# Designing a nanobody against a bacterial DUF4258 domain-containing protein

A histidine sits between a strand and a helix of this bacterial DUF4258 domain-containing protein, offering a binder both a ring to lean on and nitrogens for hydrogen bonding. Nothing here is measured: every structure and outcome is a prediction.

Target: MKWAVIFHPHAQMRMRERGAEEDEVRATIEQGEQFPATYGRTGFRRNFSFGRHRRGSFYETKQVEAYAEPQGEDWLVVTVVTRFF

Starting nanobody: QVQLQESGGGLVQAGGSLRLSCAASGNLSNLVFMGWYRQAPGKEREFVASITRGGGIEYADSVKGRFTISRDNAKNTVYLQMNSLKPEDTAVYYCAVYLLIPGRRGDLTDYWGQGTQVTVSS

Predicted starting complex, target first:
């Protein structure tokens, strides 16, 4: 394996609150659009088919954004944002 | 092994300030981040603030704008400046470090101090 994704415990709490799974965050980092963020962080963004109800509303798409810092050759995820539409 | 020593706790009136310190010793070559957590009586331990090896900082929403984390790399010491303290900040404050586990890529292990009491009176 070339690199790993490390989760800050605070990021894991945010993922649970916001409905992001670890596999989705990994896929977002591996296959998503990369963009620069502040403080030397890198943003990653990817859309996923959802097609389900969440909190009483139906959404076709879940977008995952992960913000990570380099950790050697690996990525440390420090926060996660989700959007449903 | 890693040892952590917190200091700086105490009793303070609401609106006051305290500065916590945490000195880390031992083998920190696999350090990922250092941080502060707190636990009030009858509640679960909660995240307060962290600083990564590269200097990235995260805060819990409840302390953002009032608390500042910083690190002295020469002393392996992390600080928490706590301003505008409120009674709900009353808790035992714990220093923690998170390290990579050799041979278990992507997994973290953690070490904790014994905690320092912060009490904020009305």
């Amino acid at each position: 394996m070339k690199w790993a994704v490390i989760f800050h415990p605070h990021a894991q709490m945010r993922m649970r609150e916001r409905g992001a799974e670890e596999d989705e965050v990994r896929a977002t980092i591996e296959q998503g659009e990369q963009f620069p963020a502040t403080y030397g962080r890198t943003g990653f963004r990817r859309n996923f088919s959802f097609g389900r109800h969440r909190r009483g509303s139906f959404y076709e798409t879940k977008q995952v954004e992960a913000y990570a810092e380099p950790q050697g050759e690996d990525w440390l995820v420090v926060t996660v944002v989700t959007r449903f539409f | 092994q890693v040892q952590l020593q917190e200091s700086g706790g105490g009793l303070v009136q609401a609106g006051g300030s305290l500065r916590l310190s945490c000195a880390a010793s031992g083998n920190l070559s696999n350090l990922v981040f250092m941080g502060w957590y707190r636990q009030a009586p009858g509640k679960e331990r909660e995240f307060v603030a962290s600083i990564t090896r590269g200097g990235g900082i995260e805060y819990a929403d409840s302390v953002k704008g009032r608390f500042t984390i910083s690190r002295d790399n020469a002393k392996n010491t992390v600080y928490l400046q706590m301003n505008s303290l409120k009674p709900e900040d009353t808790a035992v404050y714990y220093c923690a470090v998170y390290l990579l586990i050799p041979g278990r890529r992507g997994d973290l292990t953690d070490y904790w101090g014994q905690g320092t009491q912060v009490t904020v009176s009305s």

That histidine is target His8, and binder Phe33, Phe47 and Ser50 surround it. Numbering is sequential along each chain, with no antibody scheme. Mutated residues always belong to the binder, and their contact partners to the target.

## Val32 to Lys, Glu58 to Asp, Leu100 to Met, Gly106 to Phe

Problem: Val32 touches target Gln71 and Leu76, Glu58 pairs with Arg41, Leu100 rests on Ile6, and Gly106 grazes Ala4 through Ile6. Is the effect of these mutations on affinity positive, negative, or null?

Solution: Strongly negative, in the prediction. No reliable binding pose emerges, so contacts cannot identify the cause.

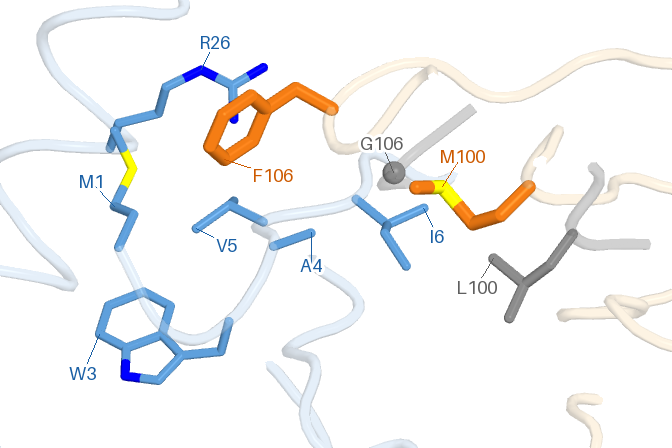
Gly106 to Phe and Leu100 to Met near target Ala4 and Ile6, with old side chains gray, new ones orange and target residues blue. In every panel, a dashed line is a polar contact in that particular model; the text follows the consensus of the predictions, so the two can differ.

## Ser50 to Ala, Thr52 to Gly, Glu58 to Asp, Tyr98 to Asp

Problem: Ser50 and Thr52 hydrogen-bond to target His8 and Glu69 respectively, Glu58 pairs with Arg41, and Tyr98 covers Pro9. How would you characterise the impact on the bound state?

Solution: The modelled bound state is greatly destabilised and its geometry uncertain. Shortening these side chains probably removes too much support.

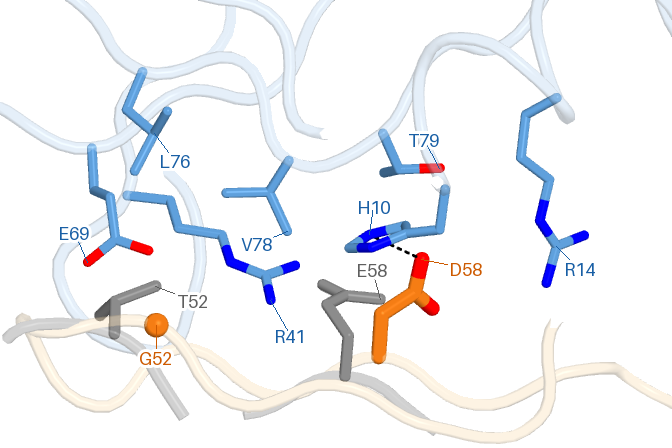
Glu58 to Asp and Thr52 to Gly near target Arg41 and Glu69.

## Gly54 to Ser, Asp107 to Lys, Thr109 to Tyr

Problem: None of the original residues consistently touches the target. Should you prioritize this design?

Solution: No particular reason; predicted binding is about unchanged, and the starting design stays. Ser54 gains a hydrogen bond to Glu69, perhaps merely replacing one with water.

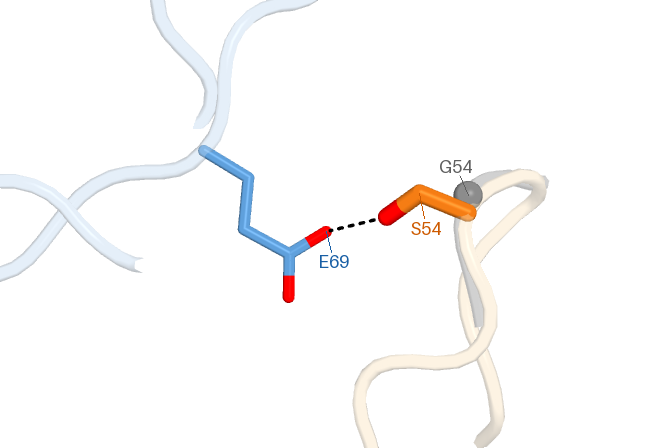
Gly54 to Ser near target Glu69.

## Glu58 to Leu, Tyr98 to Phe, Asp110 to Asn

Problem: Glu58 in CDR2 forms a salt bridge with target Arg41 and touches Val78. In CDR3, Tyr98 covers Pro9 and Asp110 has no regular partner. Is this design likely to be stickier?

Solution: Yes, it is predicted to be far stickier and becomes the best design so far. Leu58 lies against His8 and His10, while Phe98 keeps Pro9. Nonpolar cover for the histidine rings may outweigh a salt bridge that competes with water, though no mutation is tested alone.

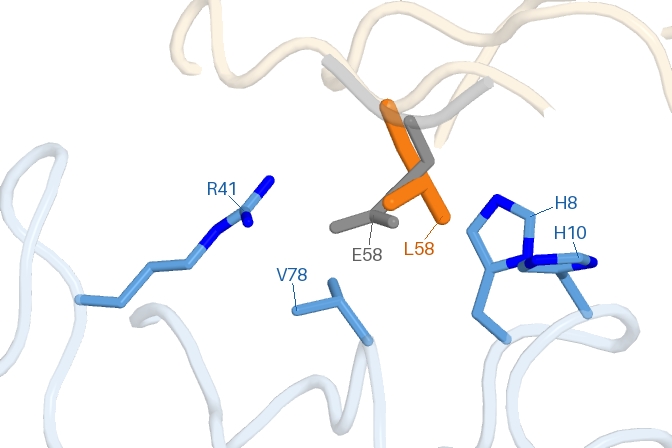
Glu58 to Leu near target His8, His10 and Arg41.

## Val32 to Ile, Ile57 to Trp, Leu108 to Ala, Thr109 to Lys

Problem: Val32 in CDR1 touches target Gln71 and Leu76, Ile57's backbone bonds to Arg41, Leu108 meets Ile6, and Thr109 lacks a steady partner. What do these mutations do to binding?

Solution: They enhance predicted binding and are carried forward. Ile32 additionally reaches Ile6, which Ala108 largely releases, and Trp57 keeps the backbone bond while leaning on Tyr39. The added nonpolar contact plausibly helps.

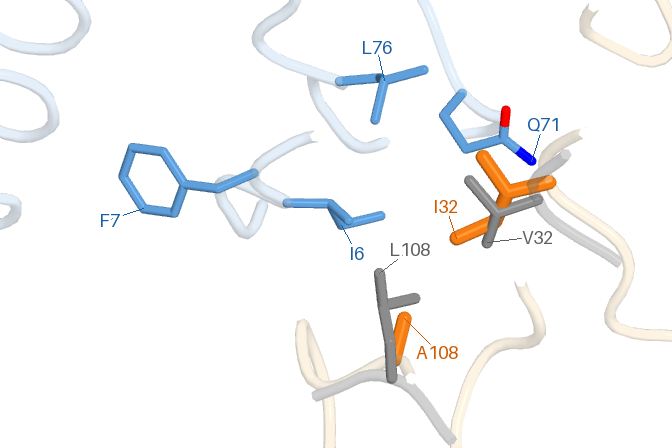
Val32 to Ile and Leu108 to Ala near target Ile6 and Leu76.

## Arg105 to Ser

Problem: Arg105 in CDR3 bonds to target Lys2's backbone, lies along Trp3 and Ala4, and pairs with Asp74. Does the binder attach better with serine?

Solution: No, it is expected to attach about as before, and Arg105 stays. Ser105 only brushes Ala4, while binder Leu31 regains a backbone bond to Gln71. The flexible arginine's contacts may be worth less than they appear.

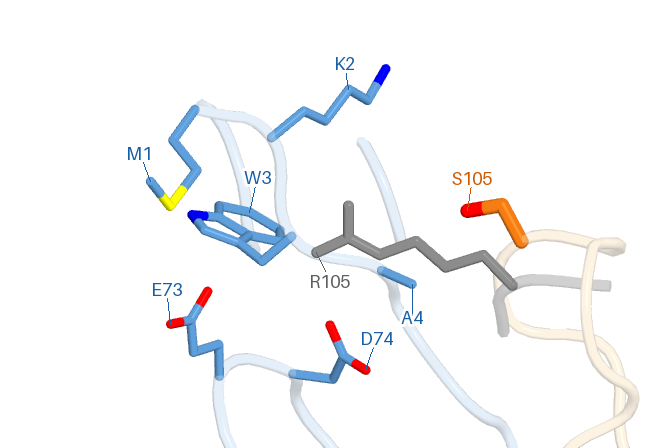
Arg105 to Ser near target Lys2, Trp3, Ala4 and Asp74.

## Ile32 to Leu, Ser50 to Gly, Gly56 to Arg, Leu58 to Asn

Problem: Ile32 touches target Ile6, Gln71 and Leu76, Ser50 bonds to His8, Gly56 skims Arg41 and Glu69, and Leu58 covers both histidines. Is the effect on affinity positive, negative, or null?

Solution: The computed effect is sharply negative, with no dependable pose. Losing support around His8 is one possible cause.

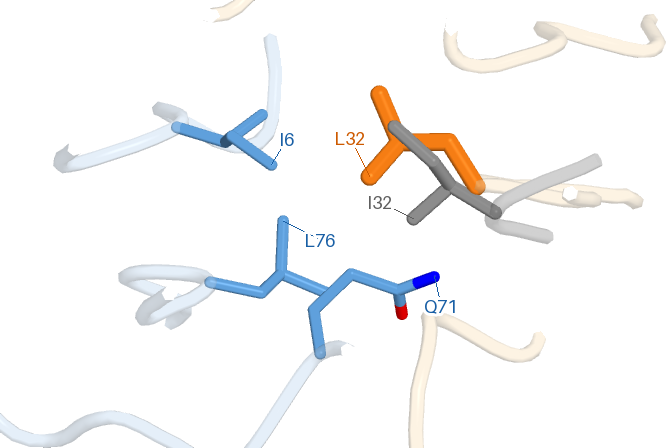
Ile32 to Leu, overlaid on the earlier pose, near target Ile6, Gln71 and Leu76.

## Trp57 to Thr, Leu58 to Glu, Phe98 to Tyr, Leu99 to Met

Problem: Trp57 leans on target Tyr39, Leu58 on the histidines and Phe98 on Pro9, while Leu99 makes no lasting contact. What happens to the bound state?

Solution: It is predicted to be destabilised. Glu58 recovers the Arg41 salt bridge and Tyr98 bonds to Phe7's backbone, but these polar gains apparently cannot repay the packing lost at Tyr39 and the histidines.

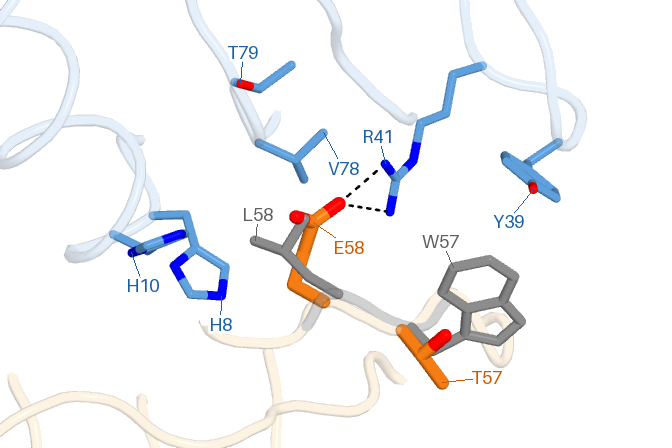
Leu58 to Glu and Trp57 to Thr near target His8, Tyr39 and Arg41.

## Leu100 to Arg

Problem: Leu100 in CDR3 rests against target Ile6. Should you prioritize arginine here when choosing binders to make?

Solution: Yes; predicted binding rises, making this the best design so far. Arg100 bonds to Gln71's backbone and forms a salt bridge with Asp74, while binder Thr52 and Phe98 gain packing. This mutation earns the credit alone, probably because its long, positive side chain reaches the target's acidic turn.

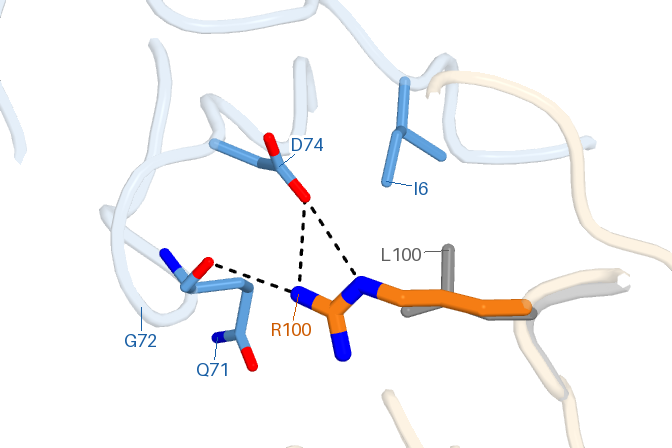
Leu100 to Arg near target Ile6, Gln71 and Asp74.

## Trp57 to Ile, Leu58 to Glu, Phe98 to Tyr, Ala108 to Leu

Problem: Trp57 contacts target Tyr39 and Arg41, Leu58 the histidines, and Phe98 Ile6 and Pro9, while Ala108 grazes Ile6. Does restoring the starting residues make the binder stickier?

Solution: No, it is predicted to be much less sticky. Leu108 regains Ile6 and Glu58 pairs with Arg41, but positions 57 and 58 release Tyr39 and the histidines, which may matter more.

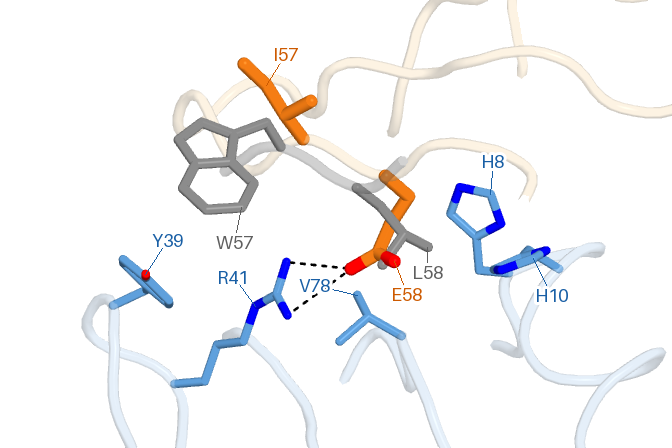
Leu58 to Glu and Trp57 to Ile near target His10, Tyr39 and Arg41.

## Ser50 to Tyr, Thr52 to Met, Arg105 to Lys

Problem: Ser50 bonds to target His8, Thr52 to Glu69, and Arg105 now contacts Ala4, Glu73 and Asp74. What do these mutations do to binding?

Solution: They severely impair modelled binding, leaving the pose unresolved. Bulkier residues at 50 and 52 may disrupt the close hydrogen bonds.

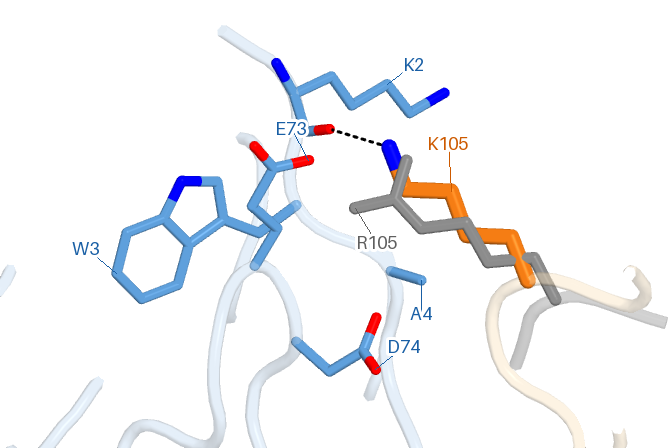
Arg105 to Lys near target Ala4, Glu73 and Asp74.

## Ile32 to Val, Phe33 to Leu, Ser50 to Val, Gly56 to Thr

Problem: Ile32 reaches target Ile6, Phe33 covers His8 and Pro9, Ser50 bonds to His8, and Gly56 skims Arg41. Does this design attach better?

Solution: No, it is expected to attach far less well, and cannot be placed reliably. Losing both a ring and a hydroxyl beside His8 could be responsible.

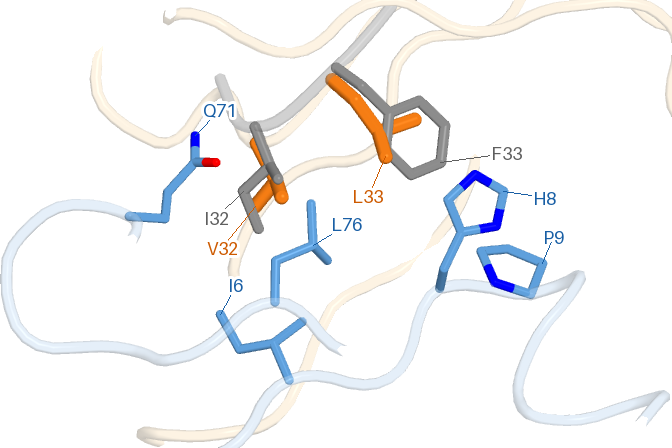
Ile32 to Val and Phe33 to Leu near target Ile6, His8 and Pro9.

## Arg100 to Thr, Gly106 to Ile, Asn110 to Ser

Problem: Arg100 holds target Gln71 and Asp74, Gly106 grazes Ala4 through Ile6, and Asn110 brushes Pro9. Is the effect on affinity positive, negative, or null?

Solution: The predicted effect is strongly negative. Ile106 meets Ala4, but Thr100 has no steady partner, and binder Ile32 and Phe98 lose Ile6. Removing the arginine probably contributes.

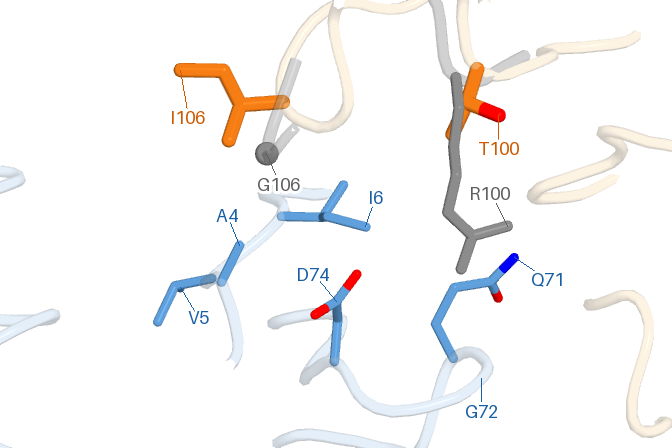
Gly106 to Ile and Arg100 to Thr near target Ala4 and Asp74.

## Phe33 to Arg, Thr52 to Glu, Leu58 to Asp, Phe98 to Trp

Problem: Phe33, Leu58 and Phe98 together cover target His8 through His10, and Thr52 bonds to Glu69. How does the bound state fare?

Solution: It is heavily destabilised in the prediction, with no trustworthy pose. Burying new charges is probably costly, and Glu52 may repel Glu69.

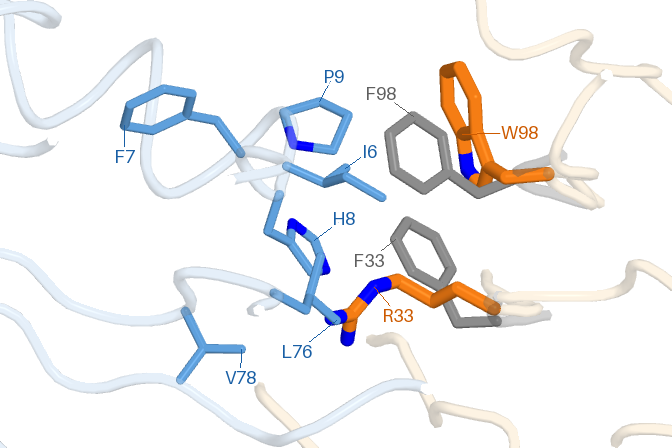
Phe98 to Trp and Phe33 to Arg, overlaid on the earlier pose, near target His8 and Pro9.

## Ile32 to Val, Leu58 to Glu, Phe98 to Tyr, Arg100 to Leu

Problem: Ile32 and Phe98 share target Ile6, Leu58 covers the histidines, and Arg100 pairs with Asp74. Do these reversions deserve priority?

Solution: No; predicted binding falls. Glu58 pairs with Arg41, Tyr98 bonds to Phe7's backbone and Leu100 returns to Ile6, seemingly too little to replace the contacts given up.

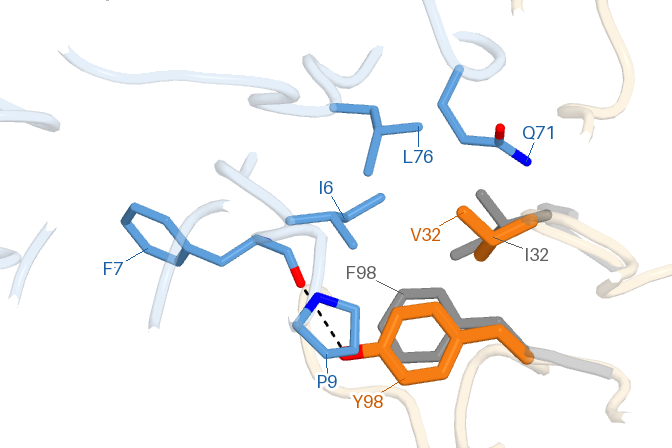
Phe98 to Tyr and Ile32 to Val near target Ile6, Phe7 and Pro9.

## Ser50 to Asn, Thr52 to Gly, Leu58 to Arg, Arg105 to Phe

Problem: Ser50 and Leu58 contact target His8, Thr52 bonds to Glu69, and Arg105 pairs with Asp74. Is a stickier binder likely?

Solution: No, it is computed to be far less sticky, without a convincing pose. Hydrogen bonds may be lost, and Arg58 could repel target Arg41.

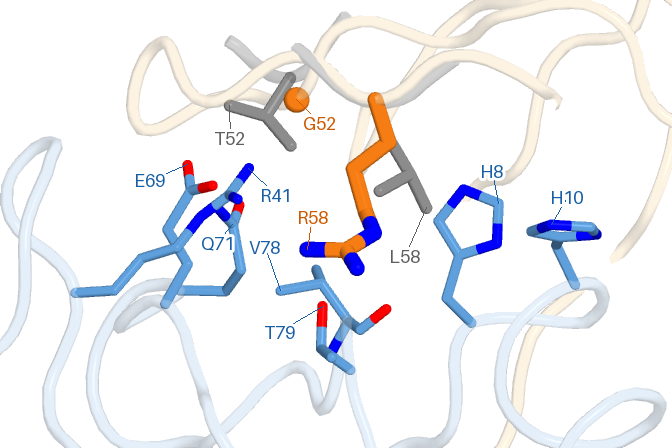
Leu58 to Arg and Thr52 to Gly near target His8, Arg41 and Glu69.

## Ile32 to Val, Trp57 to Ile, Arg100 to Leu, Asn110 to Asp

Problem: Ile32 reaches target Ile6, Trp57 leans on Tyr39, Arg100 pairs with Asp74, and Asn110 brushes Pro9. What do these reversions do to binding?

Solution: They greatly impair predicted binding, and no clear pose remains. Losing Arg100 likely contributes, but contacts cannot explain the size of the drop.

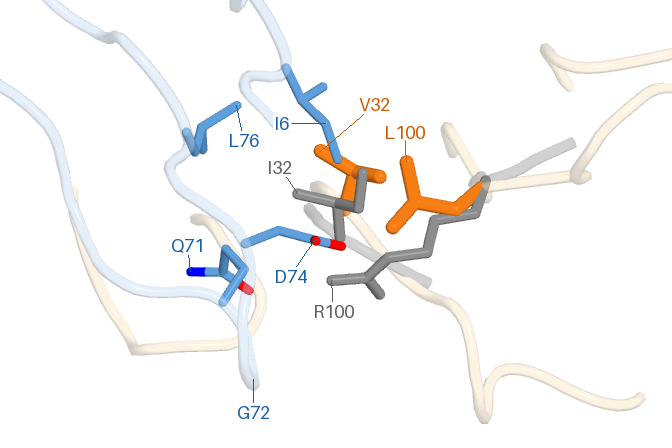
Arg100 to Leu and Ile32 to Val, overlaid on the earlier pose, near target Ile6 and Asp74.

## Phe33 to Tyr, Thr52 to Tyr, Gly106 to Arg

Problem: Phe33 covers target His8 and Pro9, Thr52 bonds to Glu69, and Gly106 grazes Ala4 through Ile6. Does this design attach better?

Solution: No, it is predicted to attach far less well. Tyr33 keeps its partners, Tyr52 trades the hydrogen bond for wider packing, and Arg106 presses against target Arg26. Charge repulsion and the missing bond are plausible causes.

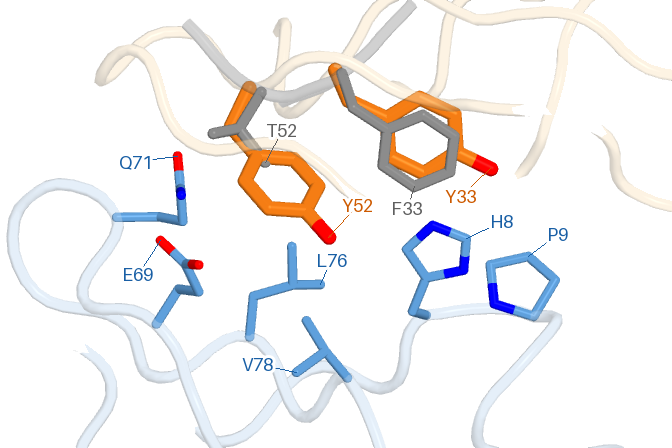
Thr52 to Tyr and Phe33 to Tyr near target His8, Pro9 and Glu69.

## The overall best design

The best design combines Val32 to Ile, Ile57 to Trp, Glu58 to Leu, Tyr98 to Phe, Leu100 to Arg, Leu108 to Ala, Thr109 to Lys and Asp110 to Asn. Its interface is confidently modelled, and its predicted binding is far better than the starting design's.

Sequence: QVQLQESGGGLVQAGGSLRLSCAASGNLSNLIFMGWYRQAPGKEREFVASITRGGGWLYADSVKGRFTISRDNAKNTVYLQMNSLKPEDTAVYYCAVFLRIPGRRGDAKNYWGQGTQVTVSS

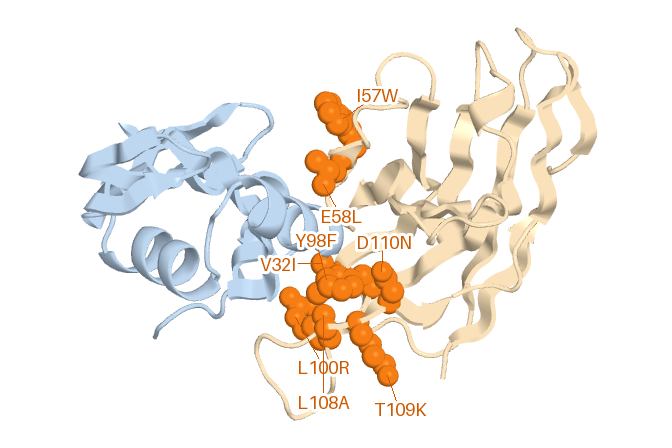
The whole complex, with the target pale blue, the binder pale orange and mutated side chains as orange spheres.

## What this target wants

The predictions favor nonpolar cover for target Ile6, His8, Pro9 and His10, supplied by binder Ile32, Phe33, Phe47, Leu58 and Phe98, with aromatic Trp57 against target Tyr39. Small hydroxyl-bearing residues at binder 50 and 52 bond to target His8 and Glu69, and binder Asp61 pairs with target Arg14. Binder Arg100, reaching target Gln71 and Asp74, is the only gain shown in isolation, whereas Arg105 appears replaceable, at least before Arg100 arrives.

The predictions discourage charge at binder 58, enlarging Gly106, and replacing Phe33, Ser50 or Thr52, although each of these warnings comes from designs carrying several mutations at once.